Recognizing a loop-rich surface on a DUF1499 protein

A surface that sets hydrophobic side chains among positive charges and loop backbone poses a problem of placement. A binder has to cover the nonpolar groups without stranding their polar neighbors away from water or a hydrogen-bonding partner. The DUF1499 domain-containing protein of a Bdellovibrionales bacterium presents such a surface, approached here by a helical minibinder of 67 residues. All structures and effects described are computed predictions, assessed at the interface, and none is measured.

The target sequence is: MGLYPPLINDITTDYQNPPAFLFHAKEEPKRTWTYPQEQAKDQKKNYPEVQPLEGPSDMSADQVFVVVLEVAREQKDWKILFTDKDNRRIEGSAVTALLRFRDDFAIEVRTFAEGDIPAKTQVHMRSKSRLGRSDFGANSKRIVSFFAQVKKRFSQGN

The starting binder is: DELEEAVAQHRYIGQVWADNVPYDRAEPELLDERDRREIAAMEVLAEINRRAADILAEILRRKRAAA

Predicted complex (target, then binder):
């Protein structure tokens, strides 16, 4: 344990192309929504478990998005604020369990080719707190827990 | 010892919550009532941990004086 837990509270599965808060930025344009690239090293070090979720090879990106949206709607203390089916994007807000701290999240279902590897589908997510510097791991836990639930839903054979 | 560790842990956690309180907020007029409630909760968490550390440190001091 270092001197303090990392003073970061904006967690992303993709540092090069972080999921964007496009809807949030239109609704609250005076808040900062840019991912703080200077903190990426701290995130990689402290939260290596935050990774994109692989979609099953037998599901299209649209089918993956339907599952992702269904699971997102089931999350306690989440509010879905924006859904874009054409671009497979979700934006919303969440609160922490006891003290009800507000966090915002953006989810994207993407397809991409990785070098010579055939195209694949991934679920990406970014979750950030509205206030403070350290989230004590709350945003990383949200991403990991949500992805575990989505992955379980994939295996339930829909 | 375990009591020393508990004192250190509470002081550490209290400082992290204190570091969350600010800001930064070069623009306090942008804080709404919900923001102010969250900041107040962070202040309470910082204070609770400081008080817990002080209490545990006094208990430790008394144990060592009695040994």
């Amino acid at each position: 344990m270092g001197l303090y837990p990392p003073l970061i509270n904006d967690i992303t599965t993709d540092y090069q192309n972080p999921p964007a808060f496009l809807f949030h930025a239109k609704e609250e344009p005076k808040r900062t929504w840019t991912y703080p690239q200077e903190q990426a090293k701290d995130q990689k070090k402290n939260y290596p478990e935050v990774q994109p979720l692989e979609g099953p090879s037998d599901m299209s990106a649209d089918q993956v998005f339907v599952v992702v949206l269904e699971v997102a709607r089931e999350q306690k203390d989440w509010k879905i604020l924006f859904t874009d089916k054409d671009n497979r994007r979700i934006e919303g807000s969440a609160v922490t369990a006891l003290l009800r701290f507000r966090d915002d999240f953006a989810i994207e279902v993407r397809t991409f080719a990785e070098g010579d590897i055939p195209a694949k589908t991934q679920v990406h997510m970014r979750s950030k707190s509205r206030l403070g510097r350290s989230d004590f791991g709350a945003n990383s836990k949200r991403i990991v827990s949500f992805f575990a639930q989505v992955k379980k839903r994939f295996s339930q054979g829909n | 010892d375990e009591l020393e560790e508990a004192v250190a842990q509470h002081r550490y956690i209290g400082q992290v919550w204190a570091d969350n309180v600010p800001y930064d907020r070069a623009e306090p007029e942008l804080l709404d009532e919900r923001d102010r409630r969250e900041i107040a909760a962070m202040e309470v968490l910082a204070e609770i941990n400081r008080r817990a550390a002080d209490i545990l440190a006094e208990i430790l001091r008394r144990k060592r004086a009695a040994a």

On the binder's first helix, Tyr12 lies against target Tyr4 and Pro5, while Ile13, Val16 and Trp17 gather around target Phe136. From the second helix, Glu38, Ala41, Met42 and Leu45 meet target Phe101. Binder Asp32, in the connecting loop, joins Asp35 and Glu38 in forming salt bridges to target Arg102. This design serves as the best so far until a mutant improves on it.

The double mutant V16D/D35F is predicted to bind far more weakly than the starting design. Binder Val16 originally rests against target Phe136, and binder Asp35 pairs with target Arg31 and Arg102 while touching Leu131. The mutant cannot be placed reliably on the target, so its contacts are unknown. Putting a carboxylate beside an aromatic ring and removing one from between arginines could each be costly, and this mutant does not separate the two. Neither substitution is kept.

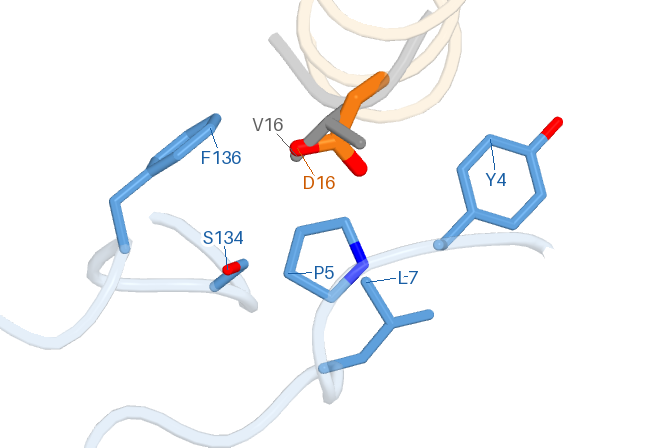
V16D is laid onto the earlier design's pose, with the old side chain in gray, the new in orange, and target residues including Leu7 and Phe136 in blue. Each close-up shows one of several predicted models, with close polar atoms joined by dashes; the discussion ignores those that don't recur across predictions.

D35R alone also gives far weaker predicted binding and is discarded. Again no dependable pose emerges, but an arginine in the second helix cannot replace the aspartate's salt bridges to target Arg31 and Arg102, and may repel both. Since the phenylalanine in the preceding mutant also removes the acid, a reasonable inference is that this position needs its negative charge.

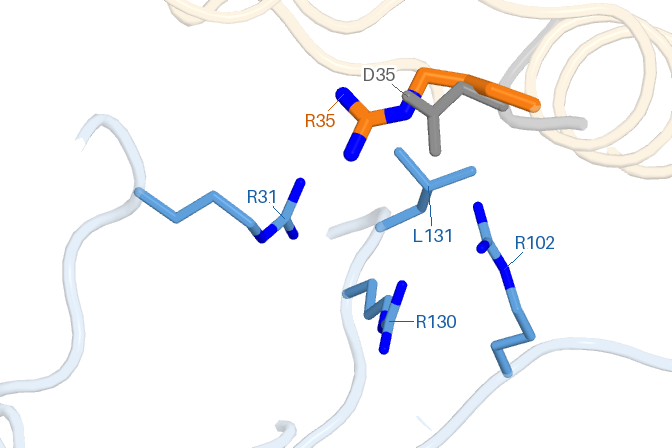
D35R is shown with target Arg31, Arg102, Arg130 and Leu131.

With N20Q, predicted binding is essentially unchanged. Binder Asn20, on the first helix, touches target Gly132 and hydrogen-bonds to the backbone of Arg133 and Ser134. Glutamine keeps the Ser134 bond, lies against Gly132 and Arg133, and bonds to Gly132 through its own backbone. The target loop seems to accept either amide, and Asn20 stays.

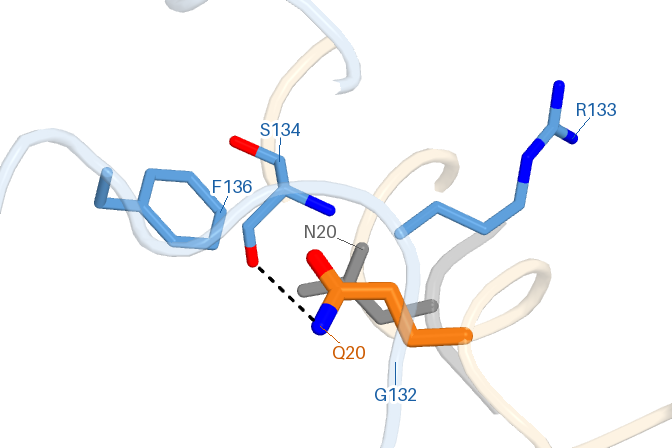
N20Q is shown beside target Gly132, Arg133 and Ser134.

The R34T mutant is predicted to bind about as tightly as the starting design. Binder Arg34, on the second helix, leans on target Arg102 despite their like charges. Threonine keeps the contact and removes the charge, so either the repulsion is mild or its relief is offset by losing the longer side chain. Arg34 is retained.

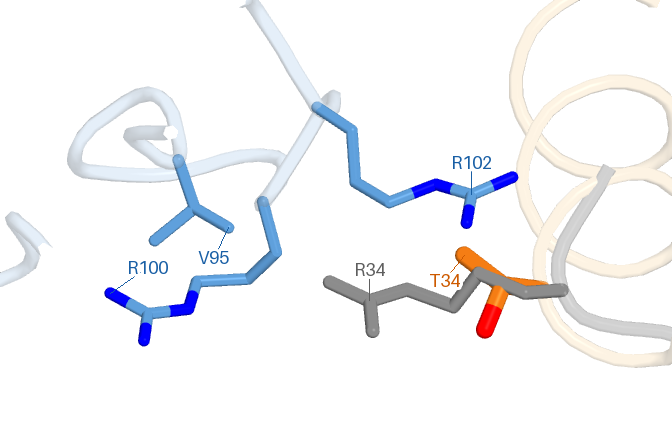
R34T is shown with target Val95, Arg100 and Arg102.

D24S is predicted to bind more tightly and becomes the best design so far. Binder Asp24, on the first helix, has no consistent contact with the target, whereas serine settles against target Leu131 and hydrogen-bonds to the backbone of Gly132. A small, neutral hydroxyl group probably suits this spot because it can engage the backbone without bringing a charge next to leucine. Ser24 is carried forward.

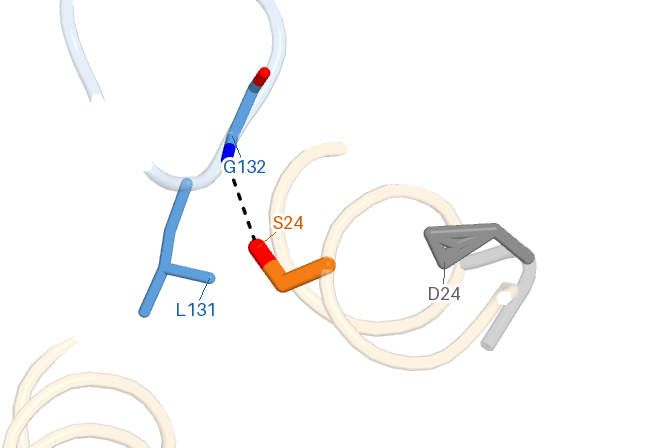
D24S is shown near target Leu131 and Gly132, with the old binder laid onto the new pose.

Adding Y12K/W17F to the Ser24 design weakens predicted binding. Binder Tyr12 covers target Tyr4 and Pro5 and bonds to the Pro5 backbone; lysine keeps the Tyr4 contact but bonds to the backbone of target Gly2 instead. Binder Phe17, like the tryptophan, touches target Phe101 and Phe136. Other contacts along the first helix shift: Glu5 loses its hydrogen bond to target Tyr4, Gln9 leaves target Leu3, and Val16 trades target Leu7 for Pro5. The loss cannot be assigned to either substitution, and both are dropped.

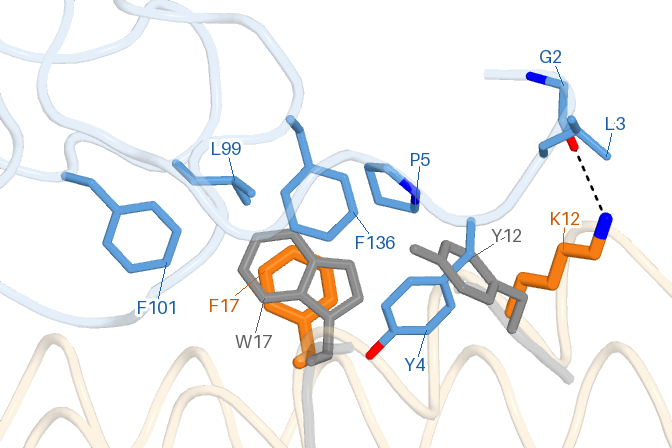
Y12K/W17F is shown with target Gly2, Tyr4, Pro5, Phe101 and Phe136.

The single mutant W17L is predicted to bind more weakly than the best design so far. The indole of binder Trp17 spans target Phe101 and Phe136, while leucine reaches only Phe136. Hydrophobic character alone appears insufficient here, where a broad side chain can link both rings. Trp17 remains.

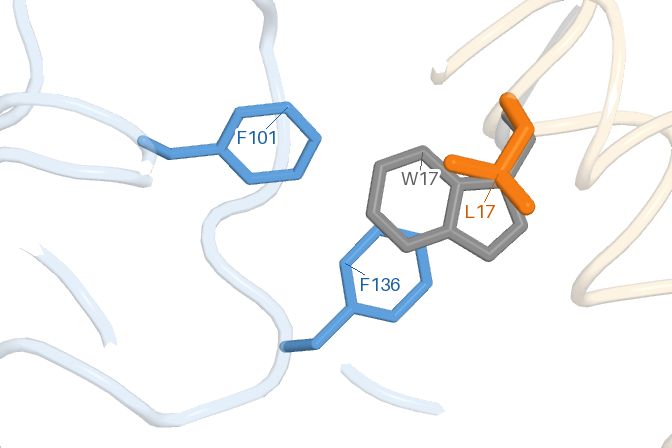
W17L is shown with target Phe101 and Phe136.

E38D tightens predicted binding and joins Ser24 in the best design so far. Binder Glu38, on the second helix, touches target Phe101 and Leu131 and forms a salt bridge with Arg102. Aspartate, shorter by a methylene group, keeps only the Phe101 contact, while binder Leu30 gains a contact with target Arg31. These changes do not readily explain the gain, although they suggest that this particular salt bridge is dispensable.

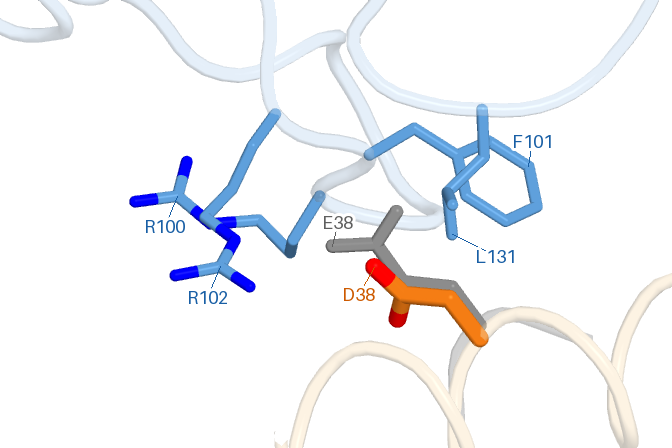
E38D is shown among target Arg100, Phe101, Arg102 and Leu131.

For I39L, the prediction is weaker binding. Binder Ile39, on the second helix, only grazes target Leu131, and leucine makes fuller contact with it. The contacts alone therefore do not account for the result; the differently branched side chain may disturb packing nearby. The isoleucine is kept.

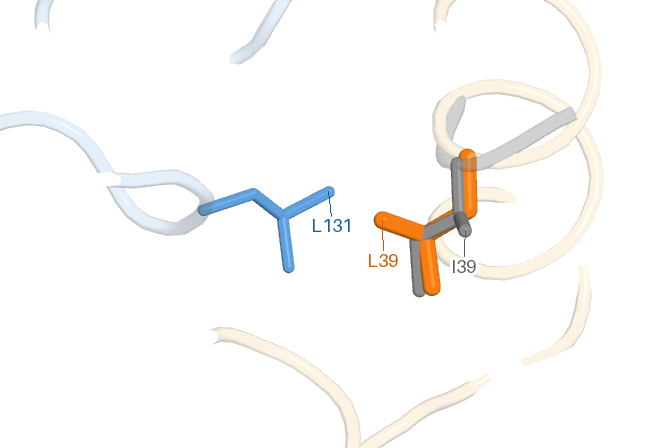
I39L is shown next to target Leu131.

The L30K mutant is predicted to bind more weakly and is set aside. In the binder's loop, Leu30 lies against target Lys30 and Arg31, whose long side chains offer nonpolar surface below their charged tips. The new lysine still touches target Lys30 and bonds to its backbone, but loses Arg31. That hydrogen bond apparently does not repay the lost packing and the added positive charge in a basic neighborhood.

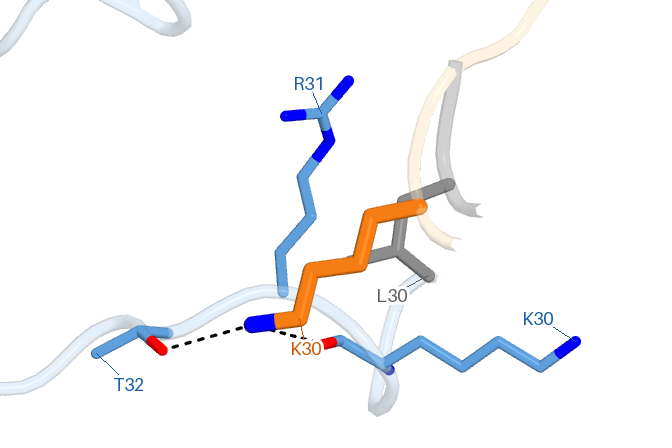
Binder substitution L30K is shown with target Lys30, Arg31 and Thr32.

L45F leaves predicted binding about where it is. Binder Leu45, on the second helix, touches target Leu99 and Phe101. Phenylalanine touches only Leu99, which binder Trp17 now reaches as well. The hydrophobic contacts seem to be redistributed without net benefit, and Leu45 stays.

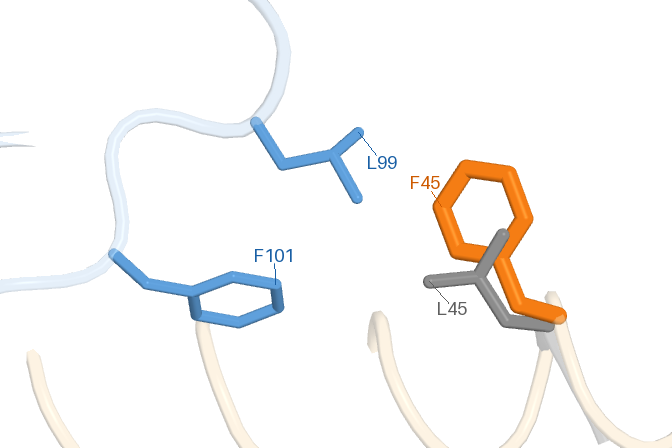
L45F is shown with target Leu99 and Phe101.

L31V makes no appreciable difference to predicted binding. Binder Leu31, in the loop, just brushes target Leu131, and the smaller valine has no lasting contact with the target. So marginal a contact presumably contributes little. The substitution is not adopted.

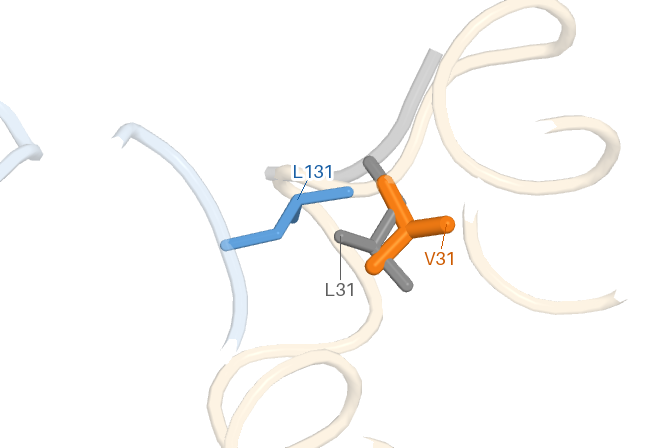
L31V is shown near target Leu131.

With L30D, the binder is predicted to bind more weakly. Aspartate might seem a natural partner for target Lys30 and Arg31, yet it makes no persistent contact with either, and the leucine's packing against both disappears. Taken with L30K, this suggests that nonpolar contact serves this loop position better than a charge of either sign. Binder Leu30 is retained.

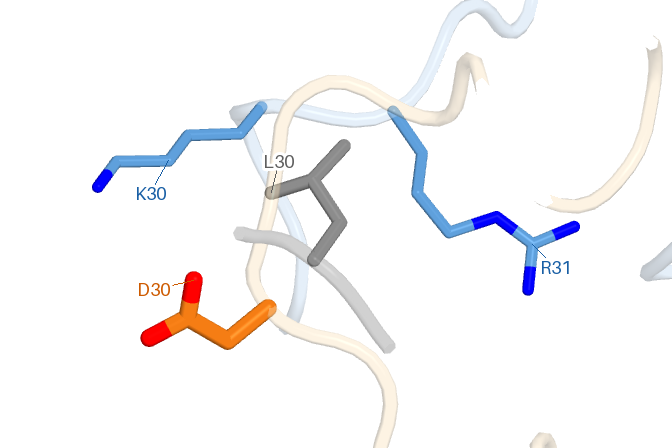
Binder substitution L30D is shown with target Lys30 and Arg31.

L31F is predicted to bind far more weakly and is rejected. Phenylalanine gives up the light touch of binder Leu31 on target Leu131 and finds no stable replacement. Valine loses the same contact without penalty, so the interface contacts do not explain the drop. One possibility is that the bulky ring distorts the binder's loop, displacing its neighbors Leu30 and Asp32.

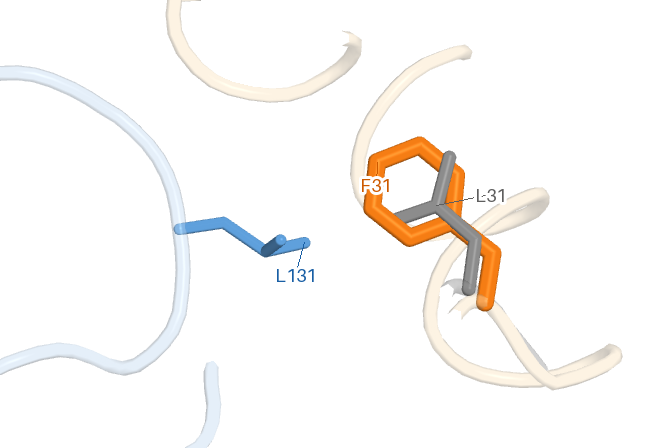
L31F is shown near target Leu131.

Predicted binding holds roughly steady with E5W. Binder Glu5, early in the first helix, touches and hydrogen-bonds to target Tyr4, whereas tryptophan forms no regular contact with the target. The glutamate's interaction thus appears to matter little, and the large ring adds nothing evident. Glu5 is left in place.

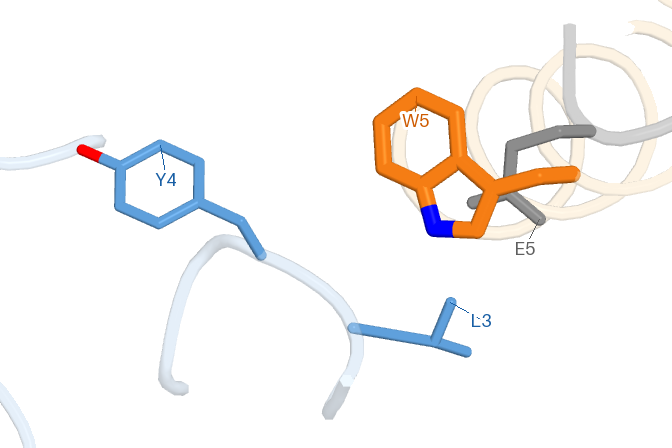
E5W is shown with target Leu3 and Tyr4.

The double mutant P22D/E27R is predicted to bind more tightly, and both substitutions are kept. Neither binder position 22, in the first helix, nor position 27, in the loop, has a sustained target contact before or after, so direct contacts offer no explanation. Replacing proline may regularize the helix, and the altered charges may steady the loop, but neither substitution can be credited separately.

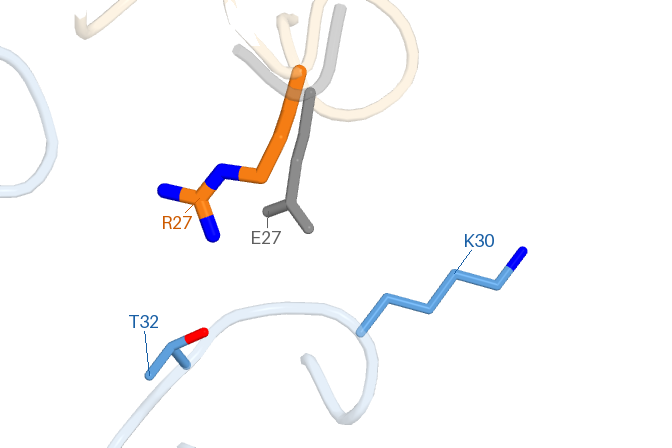
E27R is shown with target Lys30 and Thr32.

The best design overall is therefore P22D/D24S/E27R/E38D. It is predicted to bind far more tightly than the starting design, and its interface is modelled with confidence.

Its sequence is: DELEEAVAQHRYIGQVWADNVDYSRARPELLDERDRRDIAAMEVLAEINRRAADILAEILRRKRAAA

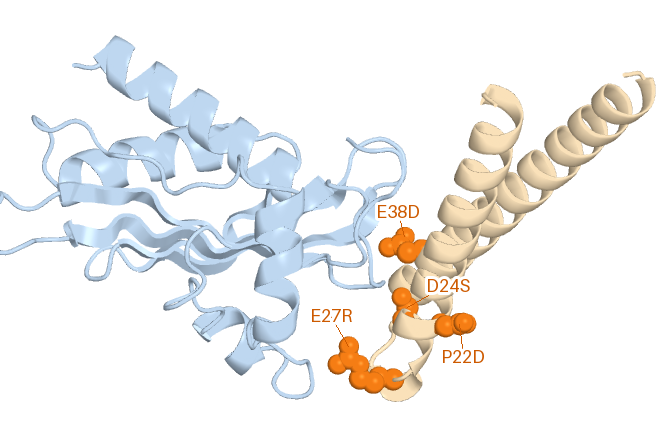
The whole final complex is shown with the target in pale blue, the binder in pale orange, and the side chains that differ from the start as orange spheres.

For this target, the predictions favor a hydrophobic face over Phe101 and Phe136, with a broad aromatic side chain at binder position 17 touching both. Binder Ile13 and Val16 complete the cover of target Phe136, Ala41 and Met42 that of target Phe101, and Leu45 extends it to target Leu99. Binder Tyr12 rests on target Tyr4 and Pro5, though its contribution is not isolated. Along the target loop from Gly132 to Ser134, the predictions favor neutral polar groups that bond to backbone: an amide at binder position 20 and serine at 24, with binder Tyr23 lying alongside.

Near the target's basic residues, the favored binder pairs Asp32 and Asp35 with target Arg102, has the shorter acid at position 38, and lays a nonpolar Leu30 against target Lys30. It also keeps Ile39 and carries Asp22 and Arg27 together. Binder positions 5, 34 and 45 tolerate the replacements tried. The predictions argue against removing the acid at binder position 35, shrinking 17 to leucine, placing either charge at 30, or putting a bulky ring at 31.